# Side-chain substitutions in a nanobody modelled against a DUF4911 domain

A phenylalanine projects from a helix of the target, a bacterial DUF4911 domain-containing protein, and the starting nanobody lays part of its framework against it. The site continues across neighbouring strands and loops. All structures and binding changes described here are computed predictions rather than experimental observations.

Target sequence: MIFKLIDDNKKVKMVKKYYKLKRKDISIIQFIIEGYEGMATVTTTDPRAAIIQVSIIPDFLSEIKNVINDLKNKYQMEEINYPEKQQQV

Starting nanobody: QVKLEESGGGLVQAGGSLRLSCAASGSISSIEHMGWFRQAPGKEREFVADIDLGDGTTYYADSVKGRFTIYRDNYKNTVYLQMNSLKPEDTAVYYCNAFSSSSKRFYWGQGTQVTVSS

Predicted complex (target, then binder):
Amino acid sequence: MIFKLIDDNKKVKMVKKYYKLKRKDISIIQFIIEGYEGMATVTTTDPRAAIIQVSIIPDFLSEIKNVINDLKNKYQMEEINYPEKQQQV
Amino acid sequence: QVKLEESGGGLVQAGGSLRLSCAASGSISSIEHMGWFRQAPGKEREFVADIDLGDGTTYYADSVKGRFTIYRDNYKNTVYLQMNSLKPEDTAVYYCNAFSSSSKRFYWGQGTQVTVSS
Repeated sequence: MIFKLIDDNKKVKMVKKYYKLKRKDISIIQFIIEGYEGMATVTTTDPRAAIIQVSIIPDFLSEIKNVINDLKNKYQMEEINYPEKQQQV
Repeated sequence: QVKLEESGGGLVQAGGSLRLSCAASGSISSIEHMGWFRQAPGKEREFVADIDLGDGTTYYADSVKGRFTIYRDNYKNTVYLQMNSLKPEDTAVYYCNAFSSSSKRFYWGQGTQVTVSS
């Protein structure tokens, strides 16, 4: 595994980016981004507002930025600031 | 983990009908949506239909409205896509997907081929 050849003695802090999408596009955007095996993970932070989190391994940030830029040519994707400290009661 | 298995694909003449099935198994209690996408050779995967398993609301791509109907069985772990008035442009691999609220992720099936001959 390529990422296992990187220094295992350091904890890798993921780069998190948030995007607002169209609801119908969430599943295909997850599929496309996660097709780049081991670079990023996509979860749906708010399925009703169609907000996703892309969690990116820092070594692959430029590759994932290129993928996202290509996706923006076909899909409505707006990068947003998302407060992570929200708790649900 | 959610596993999805599509069935019902095949070869059909233009104007004909076909019904696809998608059975979900595994951790199915948190599935909130199930739907269908399709991918023709050399094209990107595109949305076809979706059903909200909570309230039954359905969504359709404009290209299939009035011809395709998505619905579920009484047990909520299988969805169907009834495809009527099929056209050659409906030829594609059809993929089921499902959204799980517990994992906050979409899951995909392996796909089933639909071929509409003129």

Residues are numbered sequentially along each chain, without an antibody numbering scheme. The binder's Phe37, Arg45 and Trp108 cover the target's Ile28 and Phe31, with Trp108 also touching Ser27, while binder Glu44 pairs with target Lys74. CDR1 reaches target Arg23, and CDR3 spans the helix and an adjacent strand. Each candidate is compared with the parent sequence, the best design available at that point.

## F99I

F99I is expected to reduce affinity. In the parent sequence, Phe99 of CDR3 rests against the target's Thr44 and Pro47, whereas the isoleucine candidate cannot be placed reliably. Isoleucine is also hydrophobic, but probably lacks the flat face that fits against a proline ring.

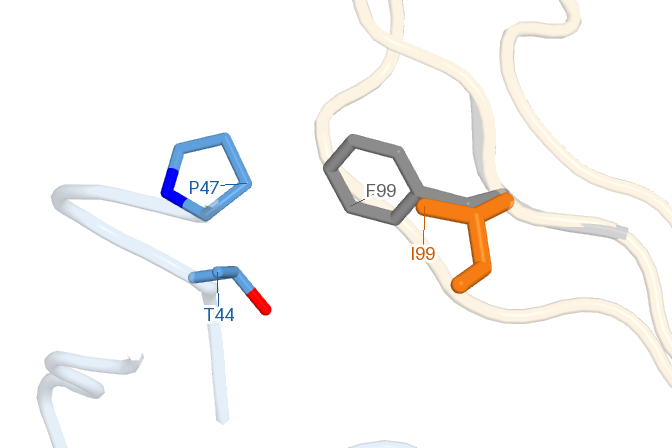
F99I overlaid on the parent pose near Thr44 and Pro47, with the old side chain gray, the new one orange and target residues blue. These views use one predicted model apiece and draw its polar contacts as dashes; the text counts only contacts that most of the models share.

## F106Y

F106Y, also in CDR3, is predicted to be beneficial. Like phenylalanine, tyrosine lies against the target's Ile26 and Ser27 and keeps a backbone hydrogen bond with Gln30. The added hydroxyl may suit the partly polar surroundings, although the unchanged contacts do not explain the gain. Tyr106 enters the parent sequence.

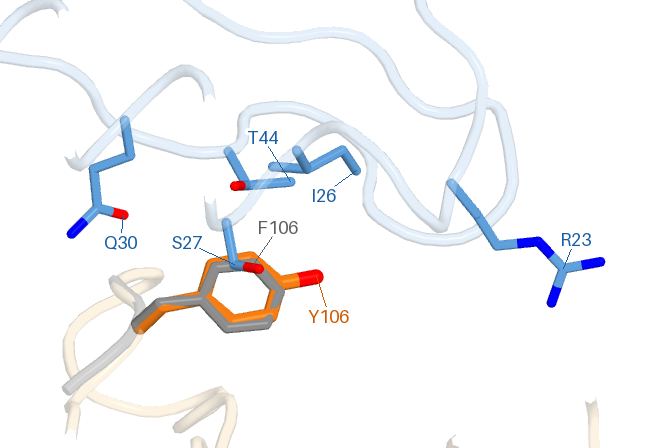
F106Y among target residues Arg23, Ile26, Ser27, Gln30 and Thr44.

## R105Y

With R105Y, predicted affinity falls. The binder's Arg105, in CDR3, forms a salt bridge with target Glu34 and a hydrogen bond to the backbone of Val42. Tyrosine can donate a hydrogen bond but carries no positive charge, which may be why the complex becomes uncertain. Arginine stays.

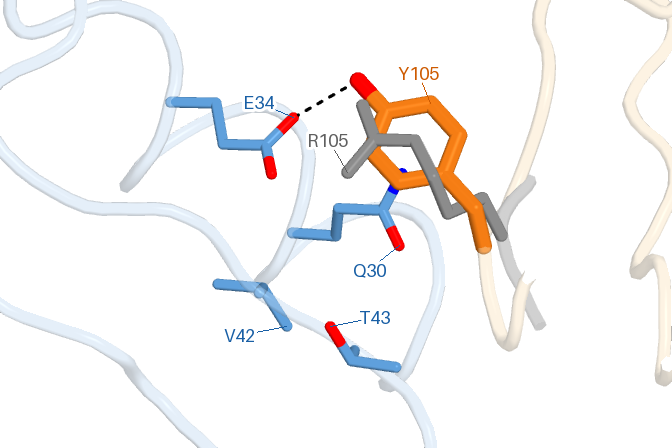
R105Y beside the target's Gln30, Glu34, Val42 and Thr43.

## F99V

F99V is expected to hurt binding severely, and it yields no dependable binding geometry. Valine is shorter than isoleucine and would presumably leave uncovered much of the target surface at Thr44 and Pro47 that phenylalanine occupies.

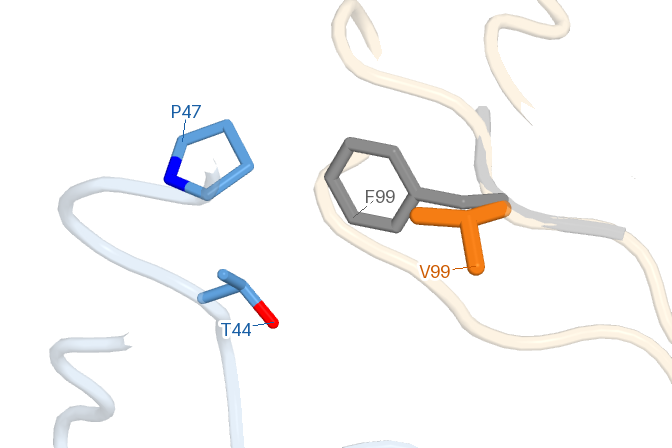
F99V superimposed on the parent pose, with target Thr44 and Pro47.

## R105L

R105L is predicted to be strongly deleterious, leaving the nanobody's placement unresolved. Leucine can mimic the aliphatic stem of arginine, but offers nothing to the target's Glu34 carboxylate or Val42 backbone. Hydrophobic bulk appears a poor replacement for these polar interactions.

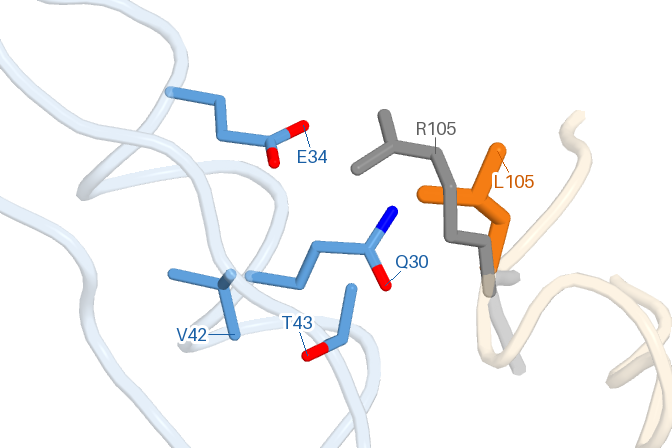
R105L laid onto the parent pose near target Gln30, Glu34, Val42 and Thr43.

## Y106Q

Predicted affinity falls sharply with Y106Q, and no reliable complex emerges. Glutamine could in principle keep the hydrogen bond to target Gln30, since that uses the binder's backbone. The likelier loss is the ring lying against Ile26 and Ser27.

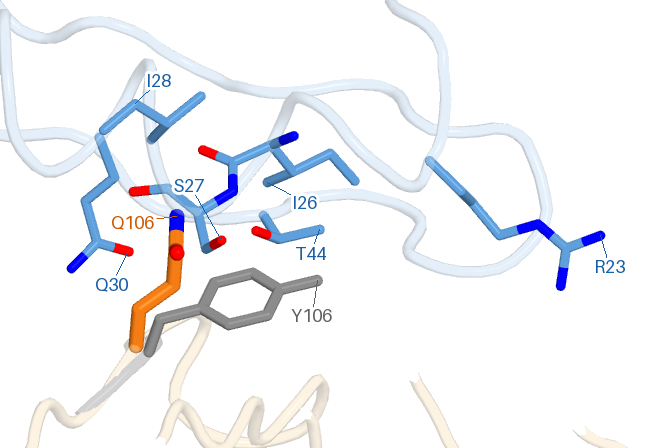
Y106Q in the parent pose, surrounded by target Arg23, Ile26, Ser27, Ile28, Gln30 and Thr44.

## R105F

R105F is expected to reduce affinity greatly. The modelled arrangement is uncertain, and a phenyl ring cannot reproduce arginine's bonds to target Glu34 and Val42. Tyrosine's milder penalty might reflect its hydroxyl, though neither candidate provides a trustworthy structure to check this.

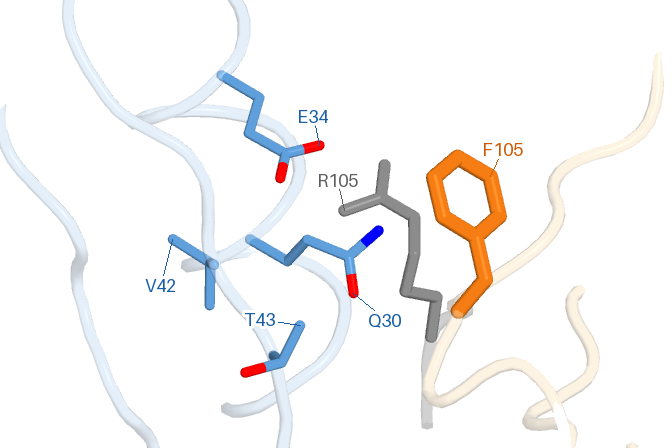
R105F overlaid on the parent pose beside target Gln30, Glu34, Val42 and Thr43.

## F99M

For F99M, the prediction is a large fall in affinity, with no settled position on the target. Methionine is long enough to approach the target's Thr44 and Pro47, but is flexible and narrow. Reach and hydrophobicity together seem insufficient without the rigid ring.

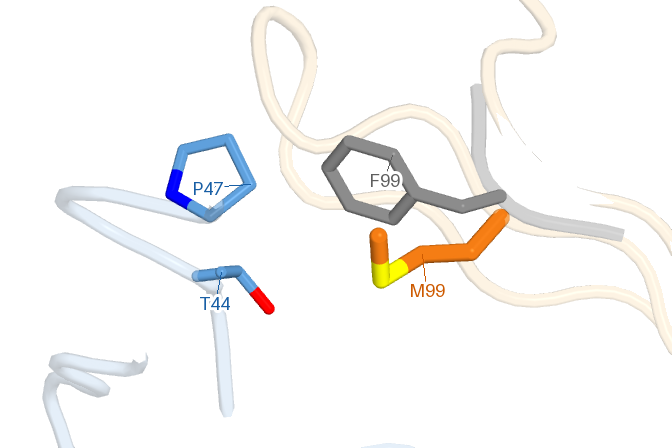
F99M placed in the parent pose next to target Thr44 and Pro47.

## F99E

F99E is expected to hurt binding badly and gives no credible complex. It removes the ring from the target's Thr44 and Pro47 and introduces a carboxylate, which would be costly to strip of water against this uncharged patch. The parent sequence retains Phe99.

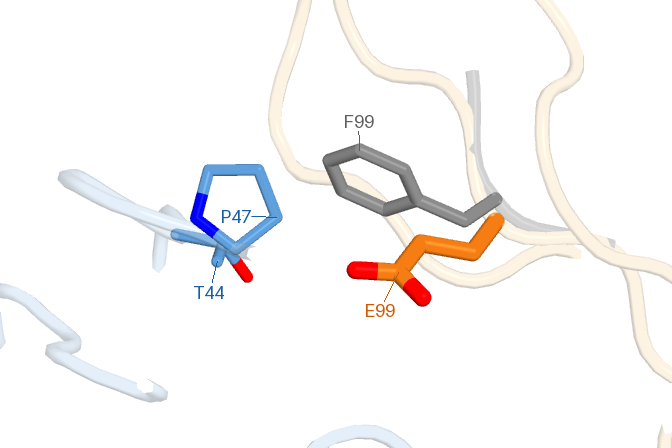
F99E superimposed on the parent pose at target Thr44 and Pro47.

## Y106V

Y106V is predicted to be highly deleterious, and its binding mode is undetermined. Valine is nonpolar, unlike glutamine, but is probably too small to cover the target's Ile26 and Ser27 as tyrosine does.

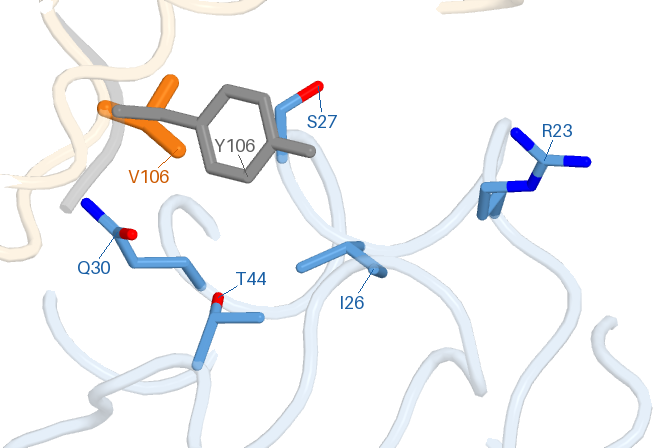
Y106V laid onto the parent pose among target Arg23, Ile26, Ser27, Gln30 and Thr44.

## N97Q

N97Q lowers predicted affinity. The binder's Asn97, at the base of CDR3, hydrogen-bonds to target Ser27; with glutamine, the complex is no longer modelled convincingly. The amide is preserved but sits one methylene further out, suggesting that this bond depends on side-chain length.

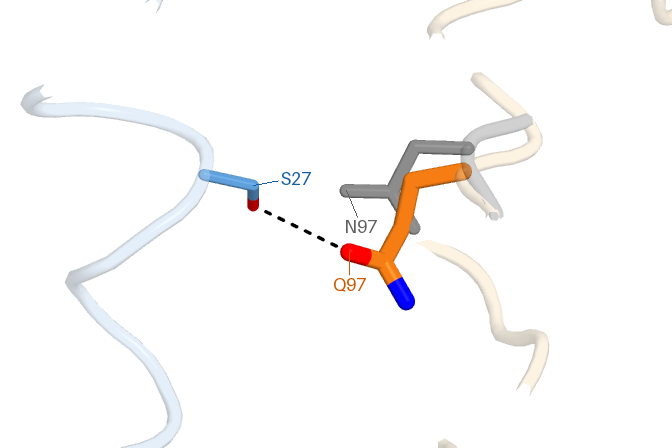
N97Q alongside the target's Ser27.

## Y106E

Y106E is expected to reduce affinity substantially, with no secure placement of the binder. Glutamate gives up the aromatic contact with the target's Ile26 and Ser27 and puts a charge in its place. Neutral glutamine also fares badly, so charge is unlikely to be the whole explanation.

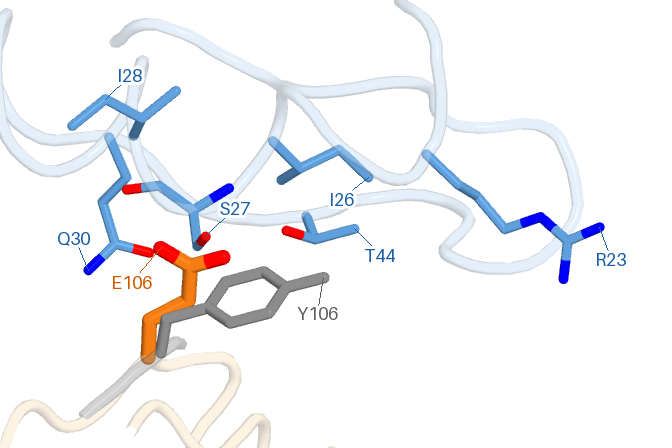
Y106E overlaid on the parent pose near target Arg23, Ile26, Ser27, Ile28, Gln30 and Thr44.

## R105Q

Under R105Q, predicted affinity drops steeply and the interface is poorly defined. Glutamine can donate hydrogen bonds, but it is shorter than arginine and neutral. Engaging both target Glu34 and the Val42 backbone appears to call for arginine's reach and charge, so Arg105 is kept.

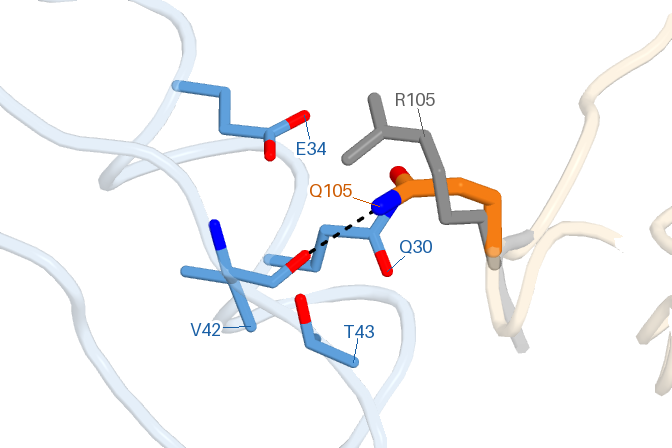
R105Q with target residues Gln30, Glu34, Val42 and Thr43.

## D50E

D50E is expected to enhance affinity. The binder's Asp50, in CDR2, has no persistent contact with the target, whereas Glu50 forms a salt bridge with target Arg23. The charge is unchanged, so the extra methylene probably brings the carboxylate within range. Glu50 joins Tyr106 in the parent sequence.

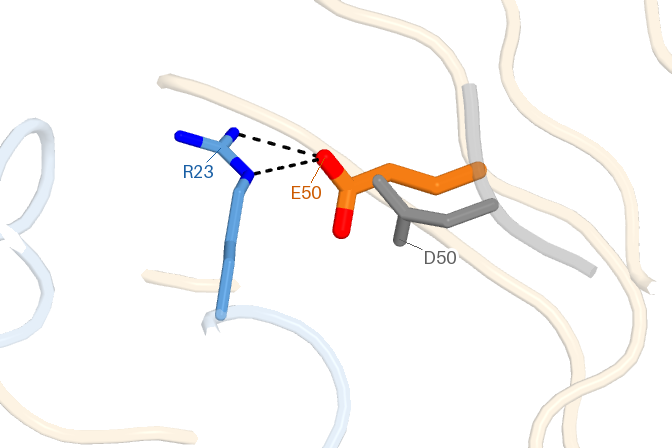
D50E next to the target's Arg23.

## N97S

N97S is predicted to be deleterious. The hydrogen bond from binder Asn97 to target Ser27 disappears, and serine finds no lasting partner on the target. Its hydroxyl presumably falls short, which, together with the glutamine result, points to a narrow range of suitable lengths.

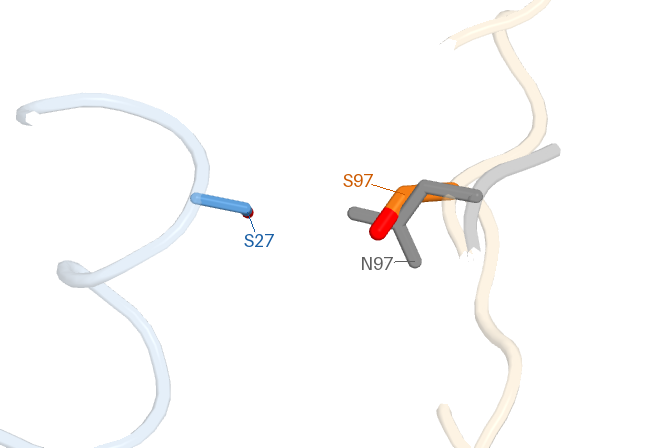
N97S shown with target Ser27.

## Y106D

Y106D brings a large fall in predicted affinity and an unreliable model of the complex. Short, charged aspartate has little surface to offer the target's Ile26 and Ser27. Every non-aromatic replacement tested here is consistent with a need for a ring, and Tyr106 remains.

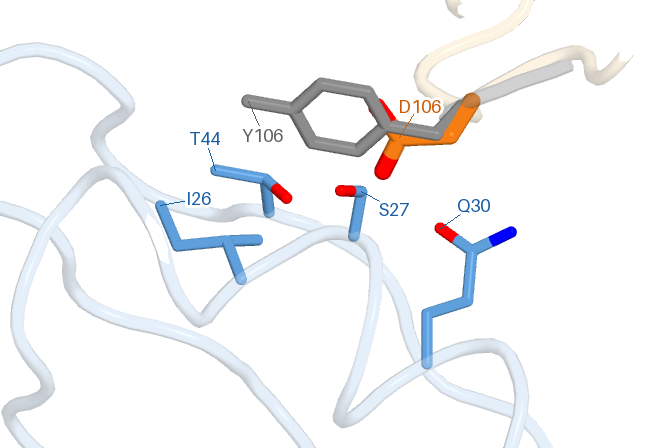
Y106D set in the parent pose beside target Ile26, Ser27, Gln30 and Thr44.

## N97R

N97R is expected to hurt binding markedly, and no well-defined complex results. Arginine is much larger than the asparagine that bonds to target Ser27, and would bring positive charge near target Lys24. Crowding or repulsion could be responsible. Asn97 is retained.

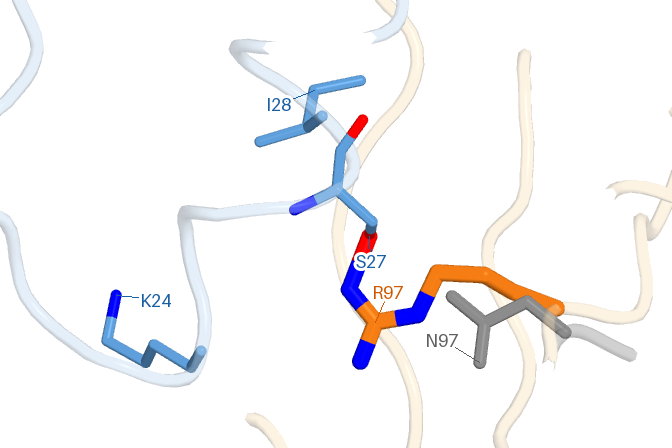
N97R near the target's Lys24, Ser27 and Ile28.

## H33F

With H33F, predicted affinity rises greatly. The binder's His33, in CDR1, hydrogen-bonds to target Arg23; Phe33 instead nestles against Arg23, Pro47 and Arg48. Binder Asp52 also gains a salt bridge with target Arg48. The larger, less polar ring plausibly suits the proline and the arginine stems, and may help position Arg48 for that pairing. Phe33 is carried forward.

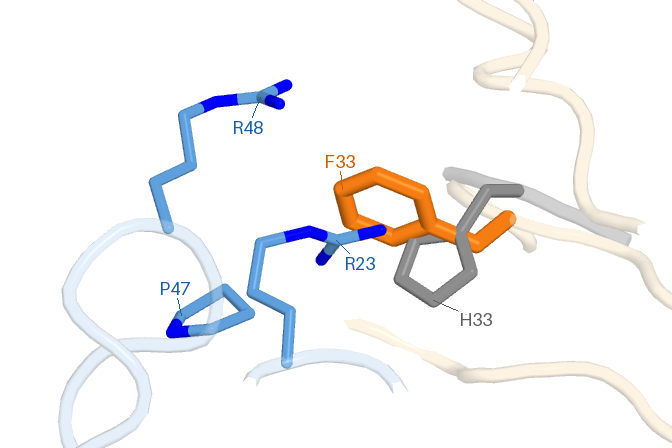
H33F among target residues Arg23, Pro47 and Arg48.

## The resulting interface

The best design overall carries H33F + D50E + F106Y. Its predicted affinity is far above that of the starting nanobody, and its interface is modelled with confidence.

Final nanobody: QVKLEESGGGLVQAGGSLRLSCAASGSISSIEFMGWFRQAPGKEREFVAEIDLGDGTTYYADSVKGRFTIYRDNYKNTVYLQMNSLKPEDTAVYYCNAFSSSSKRYYWGQGTQVTVSS

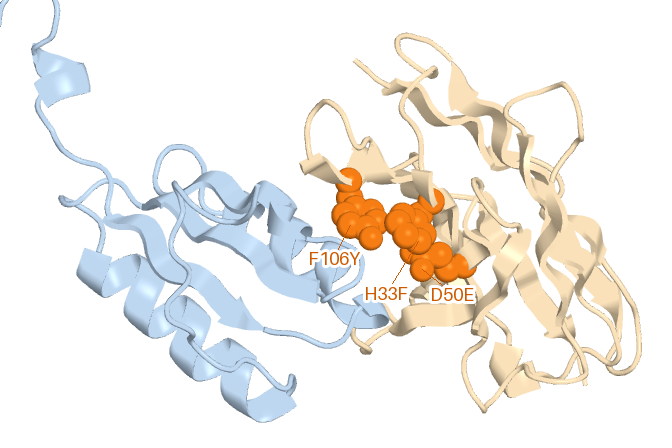
The whole final complex, with the target pale blue, the binder pale orange and the side chains that differ from the start as orange spheres.

The predictions favor aromatic rings at three binder positions: Phe33 against the target's Arg23, Pro47 and Arg48; Phe99 against Thr44 and Pro47; and tyrosine, ahead of phenylalanine, at 106 against Ile26 and Ser27. They also favor polar side chains of suitable charge and length, with binder Glu50 reaching target Arg23, Arg105 engaging Glu34 and Val42, and Asn97 meeting Ser27.

Other contacts support the model but are untested by substitution. The binder's Arg45 and Trp108 cover target Phe31, Phe47 lies against Lys24, Glu44 and Asp52 pair with Lys74 and Arg48 respectively, and Lys104 makes a backbone hydrogen bond with Thr44.

On these predictions, the changes to avoid are non-aromatic side chains at binder positions 99 and 106, neutral replacements for Arg105, and longer or shorter side chains in place of Asn97.